User: A tryptophan sits on a helix in the binding site of this target, a DUF222 domain-containing protein from Streptosporangiaceae. How does the 94-residue minibinder meet it?

Target: MTSTRPSAIADIIGQVKRPEKTVQICLAGDLQAEFEDLERDLQIARDQPAEGTLAGGANPMATQIAQQIMELRERMREHTTVFKFRGLPRKQYSDLVASCPPSDEDKEKGAEVDWEQFSVALVAACAVEPTMTADEAGQIADVLTQAQWDSLVGAAFSVNKRDVDVPFSFAASAILQNSRKNSK

Starting binder: SMKFTVSELIAQVIALYDKLISVLEEVVAKASDKDRDRYESNLAAAQEIAAAFQDLADNFDPEKNDRSPELSLTLQFAIYRLNSQIGPFQRVLQ

In silico complex, binder last:
Amino acid sequence: MTSTRPSAIADIIGQVKRPEKTVQICLAGDLQAEFEDLERDLQIARDQPAEGTLAGGANPMATQIAQQIMELRERMREHTTVFKFRGLPRKQYSDLVASCPPSDEDKEKGAEVDWEQFSVALVAACAVEPTMTADEAGQIADVLTQAQWDSLVGAAFSVNKRDVDVPFSFAASAILQNSRKNSK
Amino acid sequence: SMKFTVSELIAQVIALYDKLISVLEEVVAKASDKDRDRYESNLAAAQEIAAAFQDLADNFDPEKNDRSPELSLTLQFAIYRLNSQIGPFQRVLQ
């Protein structure tokens, strides 16, 4: 028997799992605001003197508020969408960057890419559940709040970079690399 | 090629965080009771990140990294997002 095992490189390739990240977006902004109000009310109720009740007794106000929160979270779940993103192979990522050149004006201001176009293209290219086209990503960008859109763009960017939580996760990685005496 | 070095981009990020913190401080000061906790959380997060960026700047070795295309692109992304975040908070002050 010749040793016909796949090469060590072939085994590595077969095991590659590119990074993934999910983002949950509650599309019902009114329910989200109500939830935040109730959490504040719960904290206030828990800070009231619990020793005014029998030993071991729950605070009735805090218990009632906690029940309202649980019911509200169930309603919010019905209005929450989950997006999943996956990192691109290196060449696809670099080709995507190259496909979004800055205008001459933006280039003179120091931009290396058309950030608006790149953000939309990146979200579309990295979205794996649900998948979306660039046109669909643009439509989503048009209807989300800035914070919601930023969370999608941040997730899509982070799966192509190791430590991208917006924006300090990359900075923490850069510090670690630098403190190892000038990279690797 | 690159108009700004990585060191210059780091300085721009820090300046934008200073601006964001200043805006958030005013937003917190003017916030209704309903909104204040959320804005205080945003301010605390901005302060923590700004401090982390200052630490990175203090330890940054330009001899090795000032021309890195990957660091440049990542910092420009941070600048783009910071500019996108500051405007909405400024509008809260109106």
């Amino acid at each position: 028997m010749t040793s016909t095992r796949p090469s060590a490189i072939a085994d590595i390739i077969g095991q590659v799992k590119r990074p993934e990240k999910t983002v949950q977006i509650c599309l019902a902004g009114d329910l989200q605001a109500e939830f935040e109000d109730l959490e504040r009310d719960l904290q206030i109720a828990r800070d009231q003197p619990a020793e005014g009740t029998l030993a071991g007794g729950a605070n009735p106000m805090a218990t009632q508020i906690a029940q309202q929160i649980m019911e509200l979270r169930e309603r919010m779940r019905e209005h929450t969408t989950v997006f999943k993103f996956r990192g691109l192979p290196r060449k696809q990522y670099s080709d995507l960057v190259a496909s979004c050149p800055p205008s001459d004006e933006d280039k003179e201001k120091g931009a290396e890419v058309d950030w608006e176009q790149f953000s939309v293209a990146l979200v579309a290219a990295c979205a794996v559940e649900p998948t979306m086209t660039a046109d669909e990503a643009g439509q989503i960008a048009d209807v989300l709040t800035q914070a919601q859109w930023d969370s999608l763009v941040g997730a899509a960017f982070s799966v192509n970079k190791r430590d991208v939580d917006v924006p300090f996760s990359f900075a923490a990685s850069a510090i670690l690399q630098n403190s190892r005496k000038n990279s690797k | 090629s690159m108009k700004f070095t990585v060191s210059e981009l780091i300085a721009q990020v820090i300046a934008l965080y200073d601006k964001l913190i200043s805006v958030l401080e005013e937003v917190v000061a003017k916030a209704s009771d309903k909104d204040r906790d959320r804005y205080e959380s945003n301010l605390a997060a901005a302060q923590e990140i700004a401090a982390a960026f200052q630490d990175l700047a203090d330890n940054f070795d330009p001899e090795k990294n000032d021309r890195s295309p990957e660091l440049s692109l990542t910092l420009q992304f941070a600048i783009y997002r910071l500019n996108s975040q500051i405007g909405p908070f400024q509008r809260v002050l109106q």

Model: The binder's third helix surrounds that tryptophan, W115, with L73, Q76, F77 and Y80, while nearby polar side chains reach target E112, D150 and K161. All structures and binding outcomes here are computed estimates, and none has been measured. Each round edits the current lead, initially this starting binder.

User: Binder L73 rests against target W115. Is L73Y harmful or helpful to the complex?

Model: Very harmful, by prediction. The binder has no reliable placement, so its new contacts are unknown. Tyrosine may be too bulky or polar for the space beside the tryptophan.

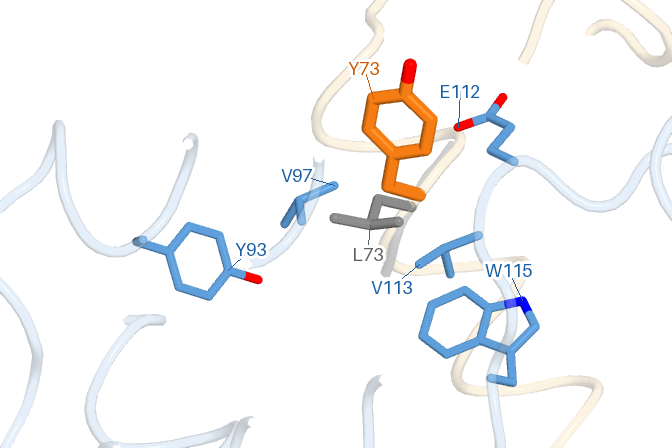
L73Y is overlaid on the earlier pose near target Y93 and W115, with the old side chain gray, the new one orange and target residues blue. Only one of the repeated predictions is pictured each time, with dashes for its possible hydrogen bonds; only those that persist from model to model count as bonds in the text.

User: Binder R38, on the second helix, has no steady target contact. Assess whether R38I is likely to gain or lose affinity.

Model: Likely neither; predicted affinity holds, and the lead stays. Isoleucine meets target N182, but that contact apparently adds little.

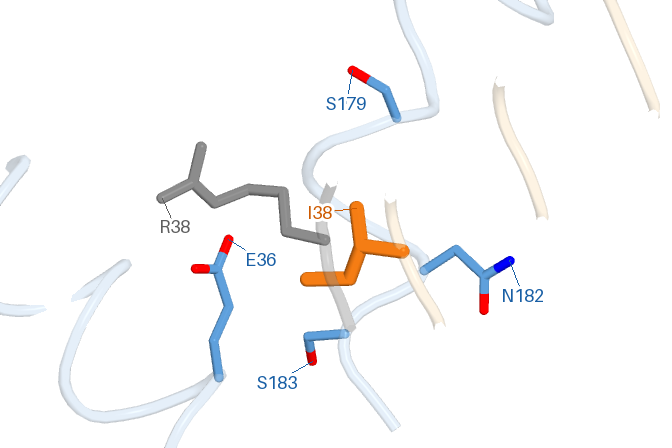
R38I is shown with target E36, S179 and N182.

User: Binder Y80 lies against target W115 and hydrogen-bonds to E116. Is binding lost with Y80K?

Model: Yes, predicted binding declines sharply, with no dependable pose. Lysine could in principle pair with the glutamate, but probably cannot replace the ring's broad contact with tryptophan.

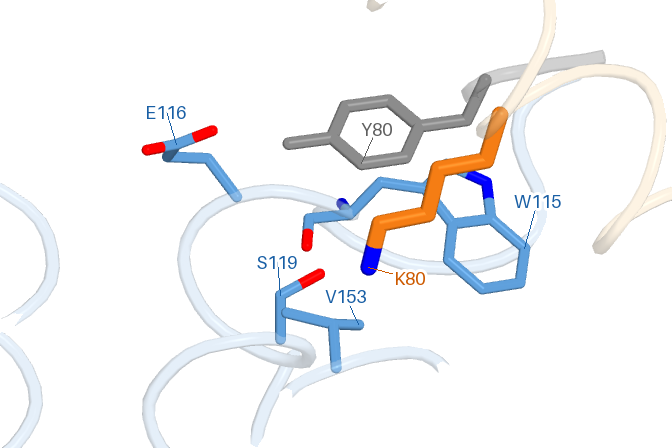
Y80K is overlaid on the earlier pose beside target W115 and E116.

User: Binder F77 nestles among target W115, V153 and F157. Imagine the current lead with only F77H changed. How would its affinity compare?

Model: Lower predicted affinity, with an uncertain placement. The smaller, more polar histidine probably suits this hydrophobic patch less well.

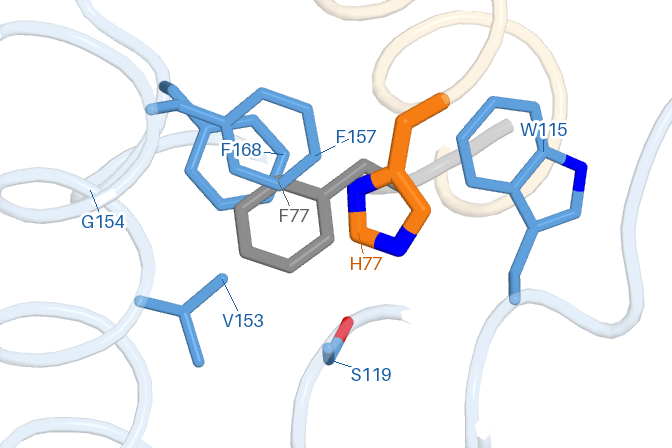
F77H is shown among target W115, V153 and F157.

User: Binder S72 hydrogen-bonds to target E112. Evaluate how S72K affects the binder.

Model: It is predicted to underperform the current lead, and its docking is unclear. Opposite charge alone seems insufficient: lysine may be too long to reproduce serine's close hydrogen bond.

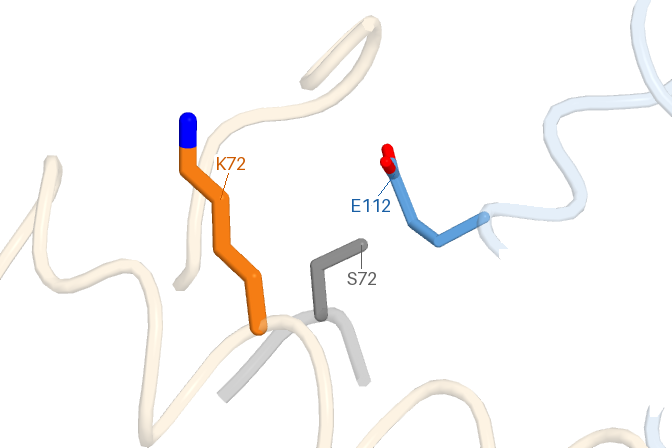
S72K is shown beside target E112.

User: Binder K34, on the second helix, forms a salt bridge with target D37 and a backbone hydrogen bond to target R40. Explain whether K34W gains or loses affinity.

Model: Neither; modelled affinity is conserved, and the edit is not kept. Tryptophan leans on target R40, the pose shifts, and binder Q76 loses its bond to the target G110 backbone. The new packing may just offset the lost polar contacts.

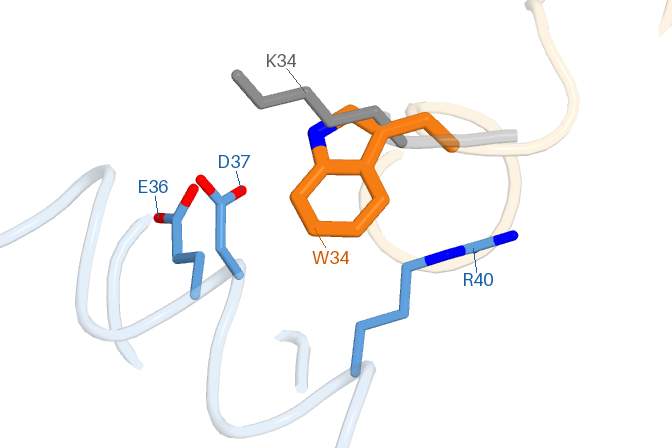
K34W is shown with target E36, D37 and R40.

User: Binder R81, on the third helix, touches target D150 and hydrogen-bonds to its backbone. Is R81F harmful or helpful?

Model: Neither; it is predicted to be roughly neutral, so the lead stays. Phenylalanine contacts target D150 and L176 in a shifted pose. Binder S84 now bonds to D150, and binder I49 and L73 gain packing, perhaps compensating for the arginine.

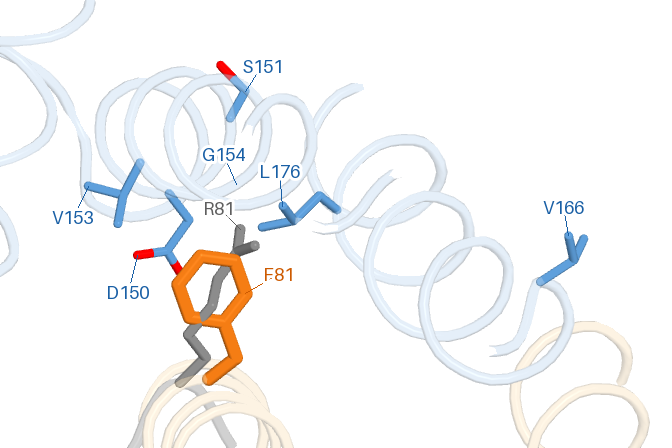
R81F is shown with target D150, V153 and L176.

User: Binder Q76 bonds to the backbone of target G110 and E112 and touches W115, while F77 fills the neighbouring hydrophobic patch. Assess whether Q76L/F77L is likely to gain or lose affinity.

Model: It is expected to lose a great deal, and no trustworthy pose emerges. Leucine offers neither glutamine's hydrogen bonds nor phenylalanine's flat ring, though either edit could dominate the loss.

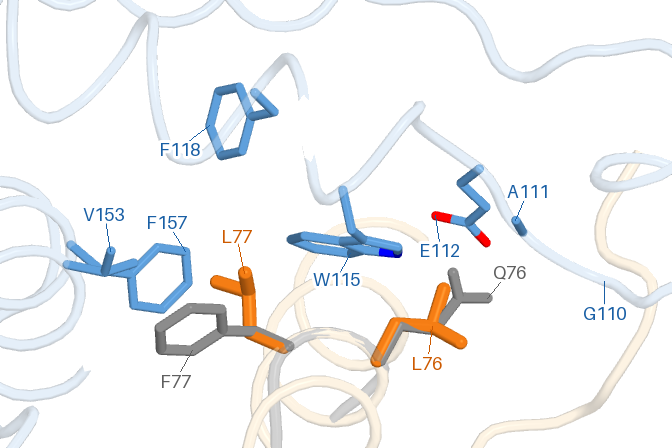
Q76L/F77L is overlaid on the earlier pose near target G110, E112, W115 and F157.

User: Binder I14, on the first helix, has no steady target contact, and T74 only grazes target F157 and K161. Is binding lost with I14S/T74A?

Model: Yes, computed binding falls steeply, leaving the placement unresolved. The contacts don't explain this. Losing isoleucine might loosen the binder's own fold, but neither edit is tested alone.

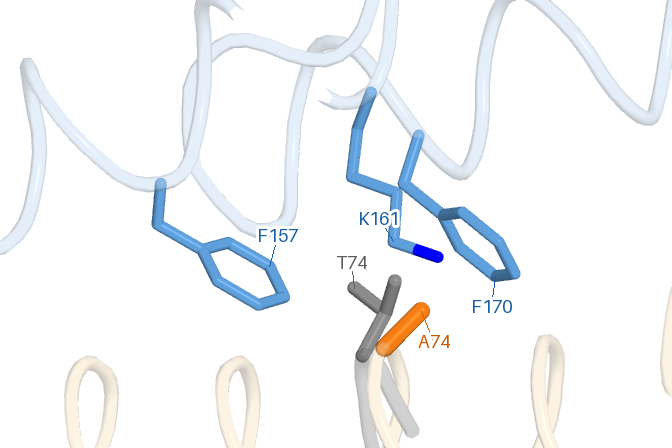
T74A is shown with target F157, K161 and F170.

User: Binder E70 forms a salt bridge with target K161, and S72 bonds to target E112. Imagine a version differing only by E70L/S72A. How would its affinity compare?

Model: Lower than the current lead's, by prediction, without a settled pose. Both side chains lose their polar groups, which may help position the third helix; their separate effects are unknown.

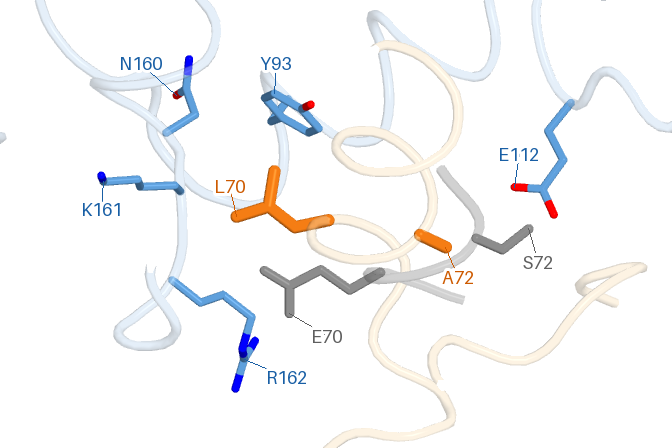
E70L/S72A is shown with target E112, K161 and R162.

User: Binder L56, on the second helix, makes no consistent target contact. Evaluate how L56W affects the binder.

Model: It is predicted to outperform the current lead by a wide margin, and replaces it. Tryptophan reaches target V166 and P167, probably covering a nonpolar loop surface that leucine cannot. Binder L20 and I49 gain packing and R38 pairs with target E36, although binder Q76 and R81 lose bonds to the backbone of target G110 and D150.

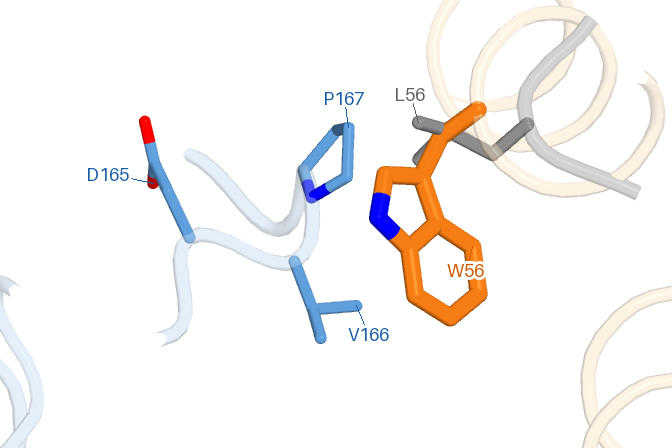
L56W is shown near target V166 and P167, with the old binder overlaid on the new pose.

User: Binder Q76 now bonds to target E112 and touches W115, while R81 pairs with target D150 and contacts F168. Explain whether Q76S/R81I gains or loses affinity.

Model: It loses predicted affinity. Serine still touches target W115 and isoleucine touches D150, but their predecessors' hydrogen bonds and salt bridge disappear, as does binder Q85's bond to D150. Those losses plausibly outweigh a new bond from binder S84, though neither edit can be singled out.

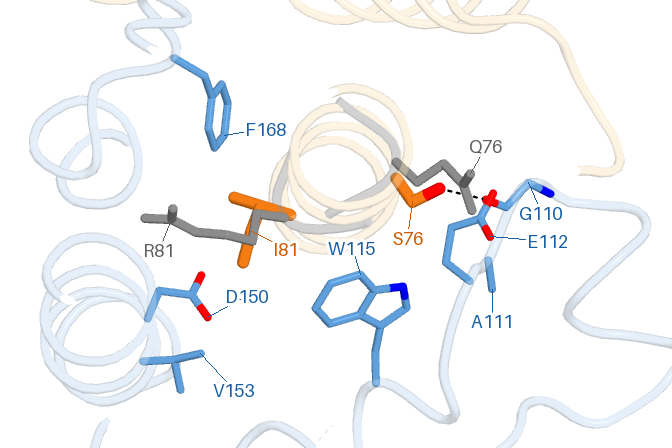
Q76S/R81I is shown with target E112, W115, D150 and F168.

User: Is R81Y alone, replacing that same partner of target D150 and F168, harmful or helpful?

Model: Harmful, in the prediction. Tyrosine bonds to target S119 and contacts D150, V153 and F170, but the salt bridge goes, and binder L20, K34 and R38 lose contacts. Since phenylalanine is tolerated in the starting binder, the cost may reflect the hydroxyl or this lead's altered fit more than the ring itself.

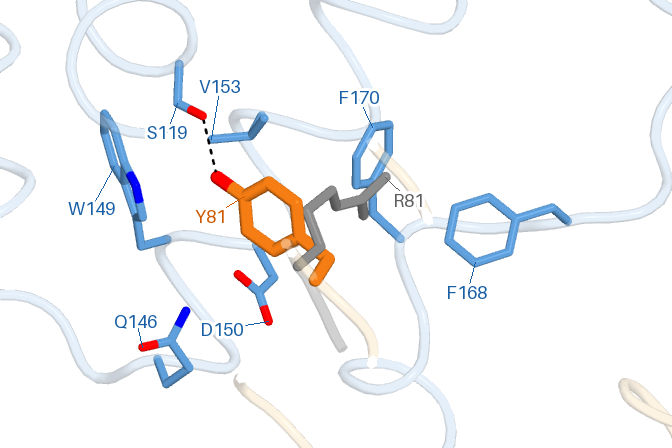
R81Y is shown with target S119, D150, V153 and F170.

User: Binder A78, on the third helix, touches target F168. Assess whether A78R is likely to gain or lose affinity.

Model: Likely neither; computed affinity holds, and the lead is unchanged. Arginine lies against target V166. The binder gains packing on target F170 while losing it on A171 and I175, apparently an even trade.

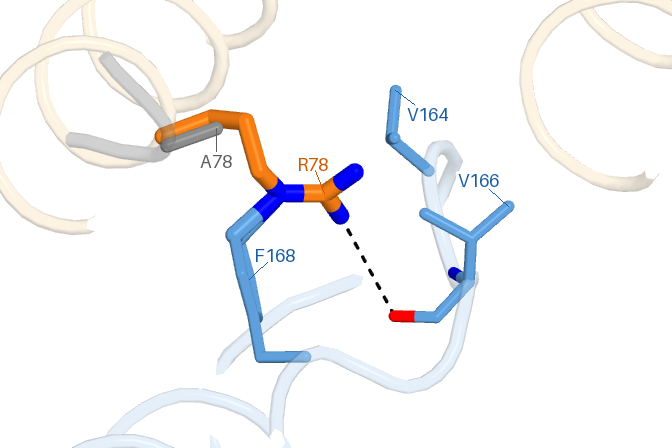
A78R is shown with target V164, V166 and F168.

User: Binder D37 now only brushes target R40, and R81 still pairs with target D150. Is binding lost with D37F/R81M?

Model: No, predicted binding is gained, and both edits join L56W in the lead. Phenylalanine skims target E39 and Q43, and methionine lies against D150 and F170. Binder Q76 trades a bond to target E112 for one to G110, and binder S84 bonds to D150. Flexible methionine may let its neighbours settle, but the credit belongs to the pair.

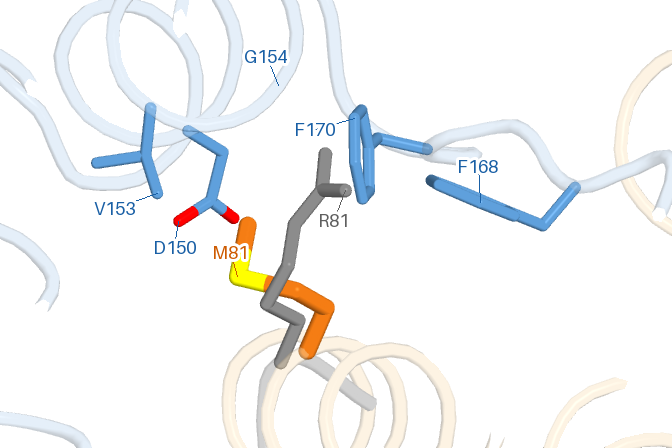
R81M is shown with target D150, F168 and F170.

User: Binder F4, in the opening loop, rests on target G110. Imagine a version differing only by F4E. How would its affinity compare?

Model: Lower modelled affinity than the current lead. Glutamate scarcely reaches target K109, and binder I49 and S84 lose contacts with target F168 and Q146. A ring probably covers the exposed glycine backbone better than a charged group does.

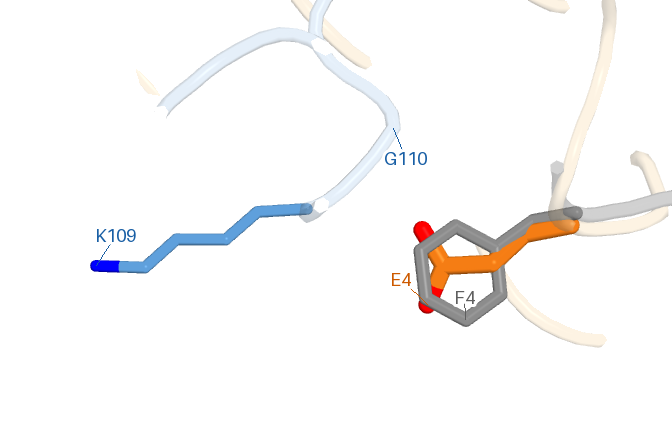
F4E is shown beside target K109 and G110.

User: Binder S84, on the third helix, hydrogen-bonds to target Q146 and D150. Evaluate how S84R affects the binder.

Model: It is expected to outperform the current lead, and is carried forward. Arginine forms salt bridges with target E116 and D150 and a backbone hydrogen bond to Q146, while binder Y80 regains its bond to E116. Its length and charge likely let it span acids that serine cannot reach together.

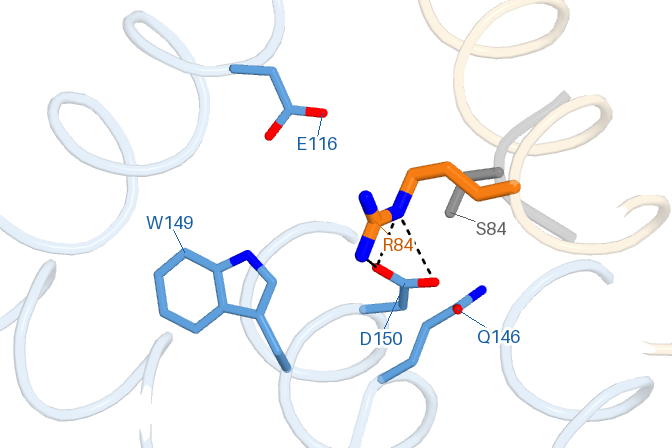
S84R is shown with target E116, Q146 and D150.

User: Binder K34 now makes only glancing contact with target R40. Explain whether K34D gains or loses affinity.

Model: Neither; predicted affinity is conserved, and the lead stays. Aspartate also just grazes target R40. Together with the neutral tryptophan result, this suggests the position contributes little.

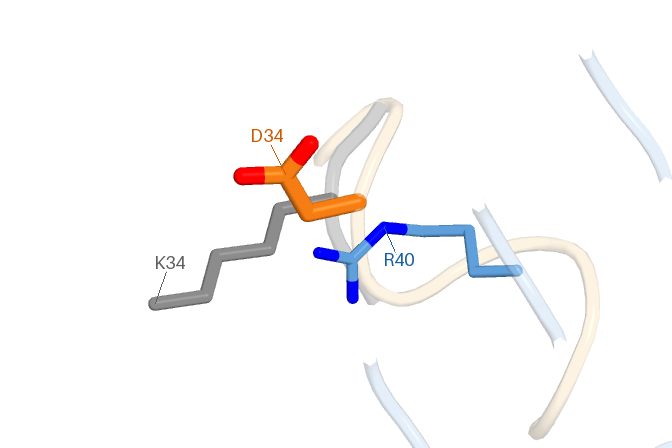
K34D is shown beside target R40.

User: Which design ranks best, and what does this target want from a binder?

Model: The best carries D37F/L56W/R81M/S84R. It has a confidently modelled interface and is predicted to bind far better than the start.

Final binder: SMKFTVSELIAQVIALYDKLISVLEEVVAKASDKDRFRYESNLAAAQEIAAAFQDWADNFDPEKNDRSPELSLTLQFAIYMLNRQIGPFQRVLQ

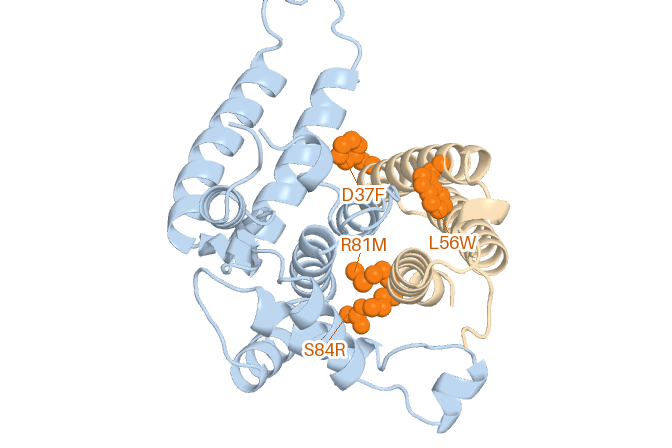
The whole final complex is shown with the target pale blue, the binder pale orange and side chains that differ from the start as orange spheres.

The predictions favor a third helix that encloses target W115, with a compact hydrophobic side chain at binder 73 and aromatic rings at 77 and 80. Beside them, binder S72 and Q76 supply hydrogen bonds to the target loop around E112, and binder F4 covers target G110.

They also favor a large aromatic at binder 56, against target V166 and P167, and arginine at binder 84, between target E116 and D150. Binder F37 and M81 are supported only as a pair, while positions 34, 38 and 78 tolerate the edits tried.

They disfavor tyrosine at binder 73 or 81, histidine at 77, lysine at 72 or 80, and glutamate at 4. Paired edits that remove the polar groups at 70 and 72, replace Q76 along with F77 or R81, or shrink I14 and T74 also fare poorly. A nearby opposite charge is not enough to justify an edit: it appears to help when the side chain reaches its partner without sacrificing existing packing.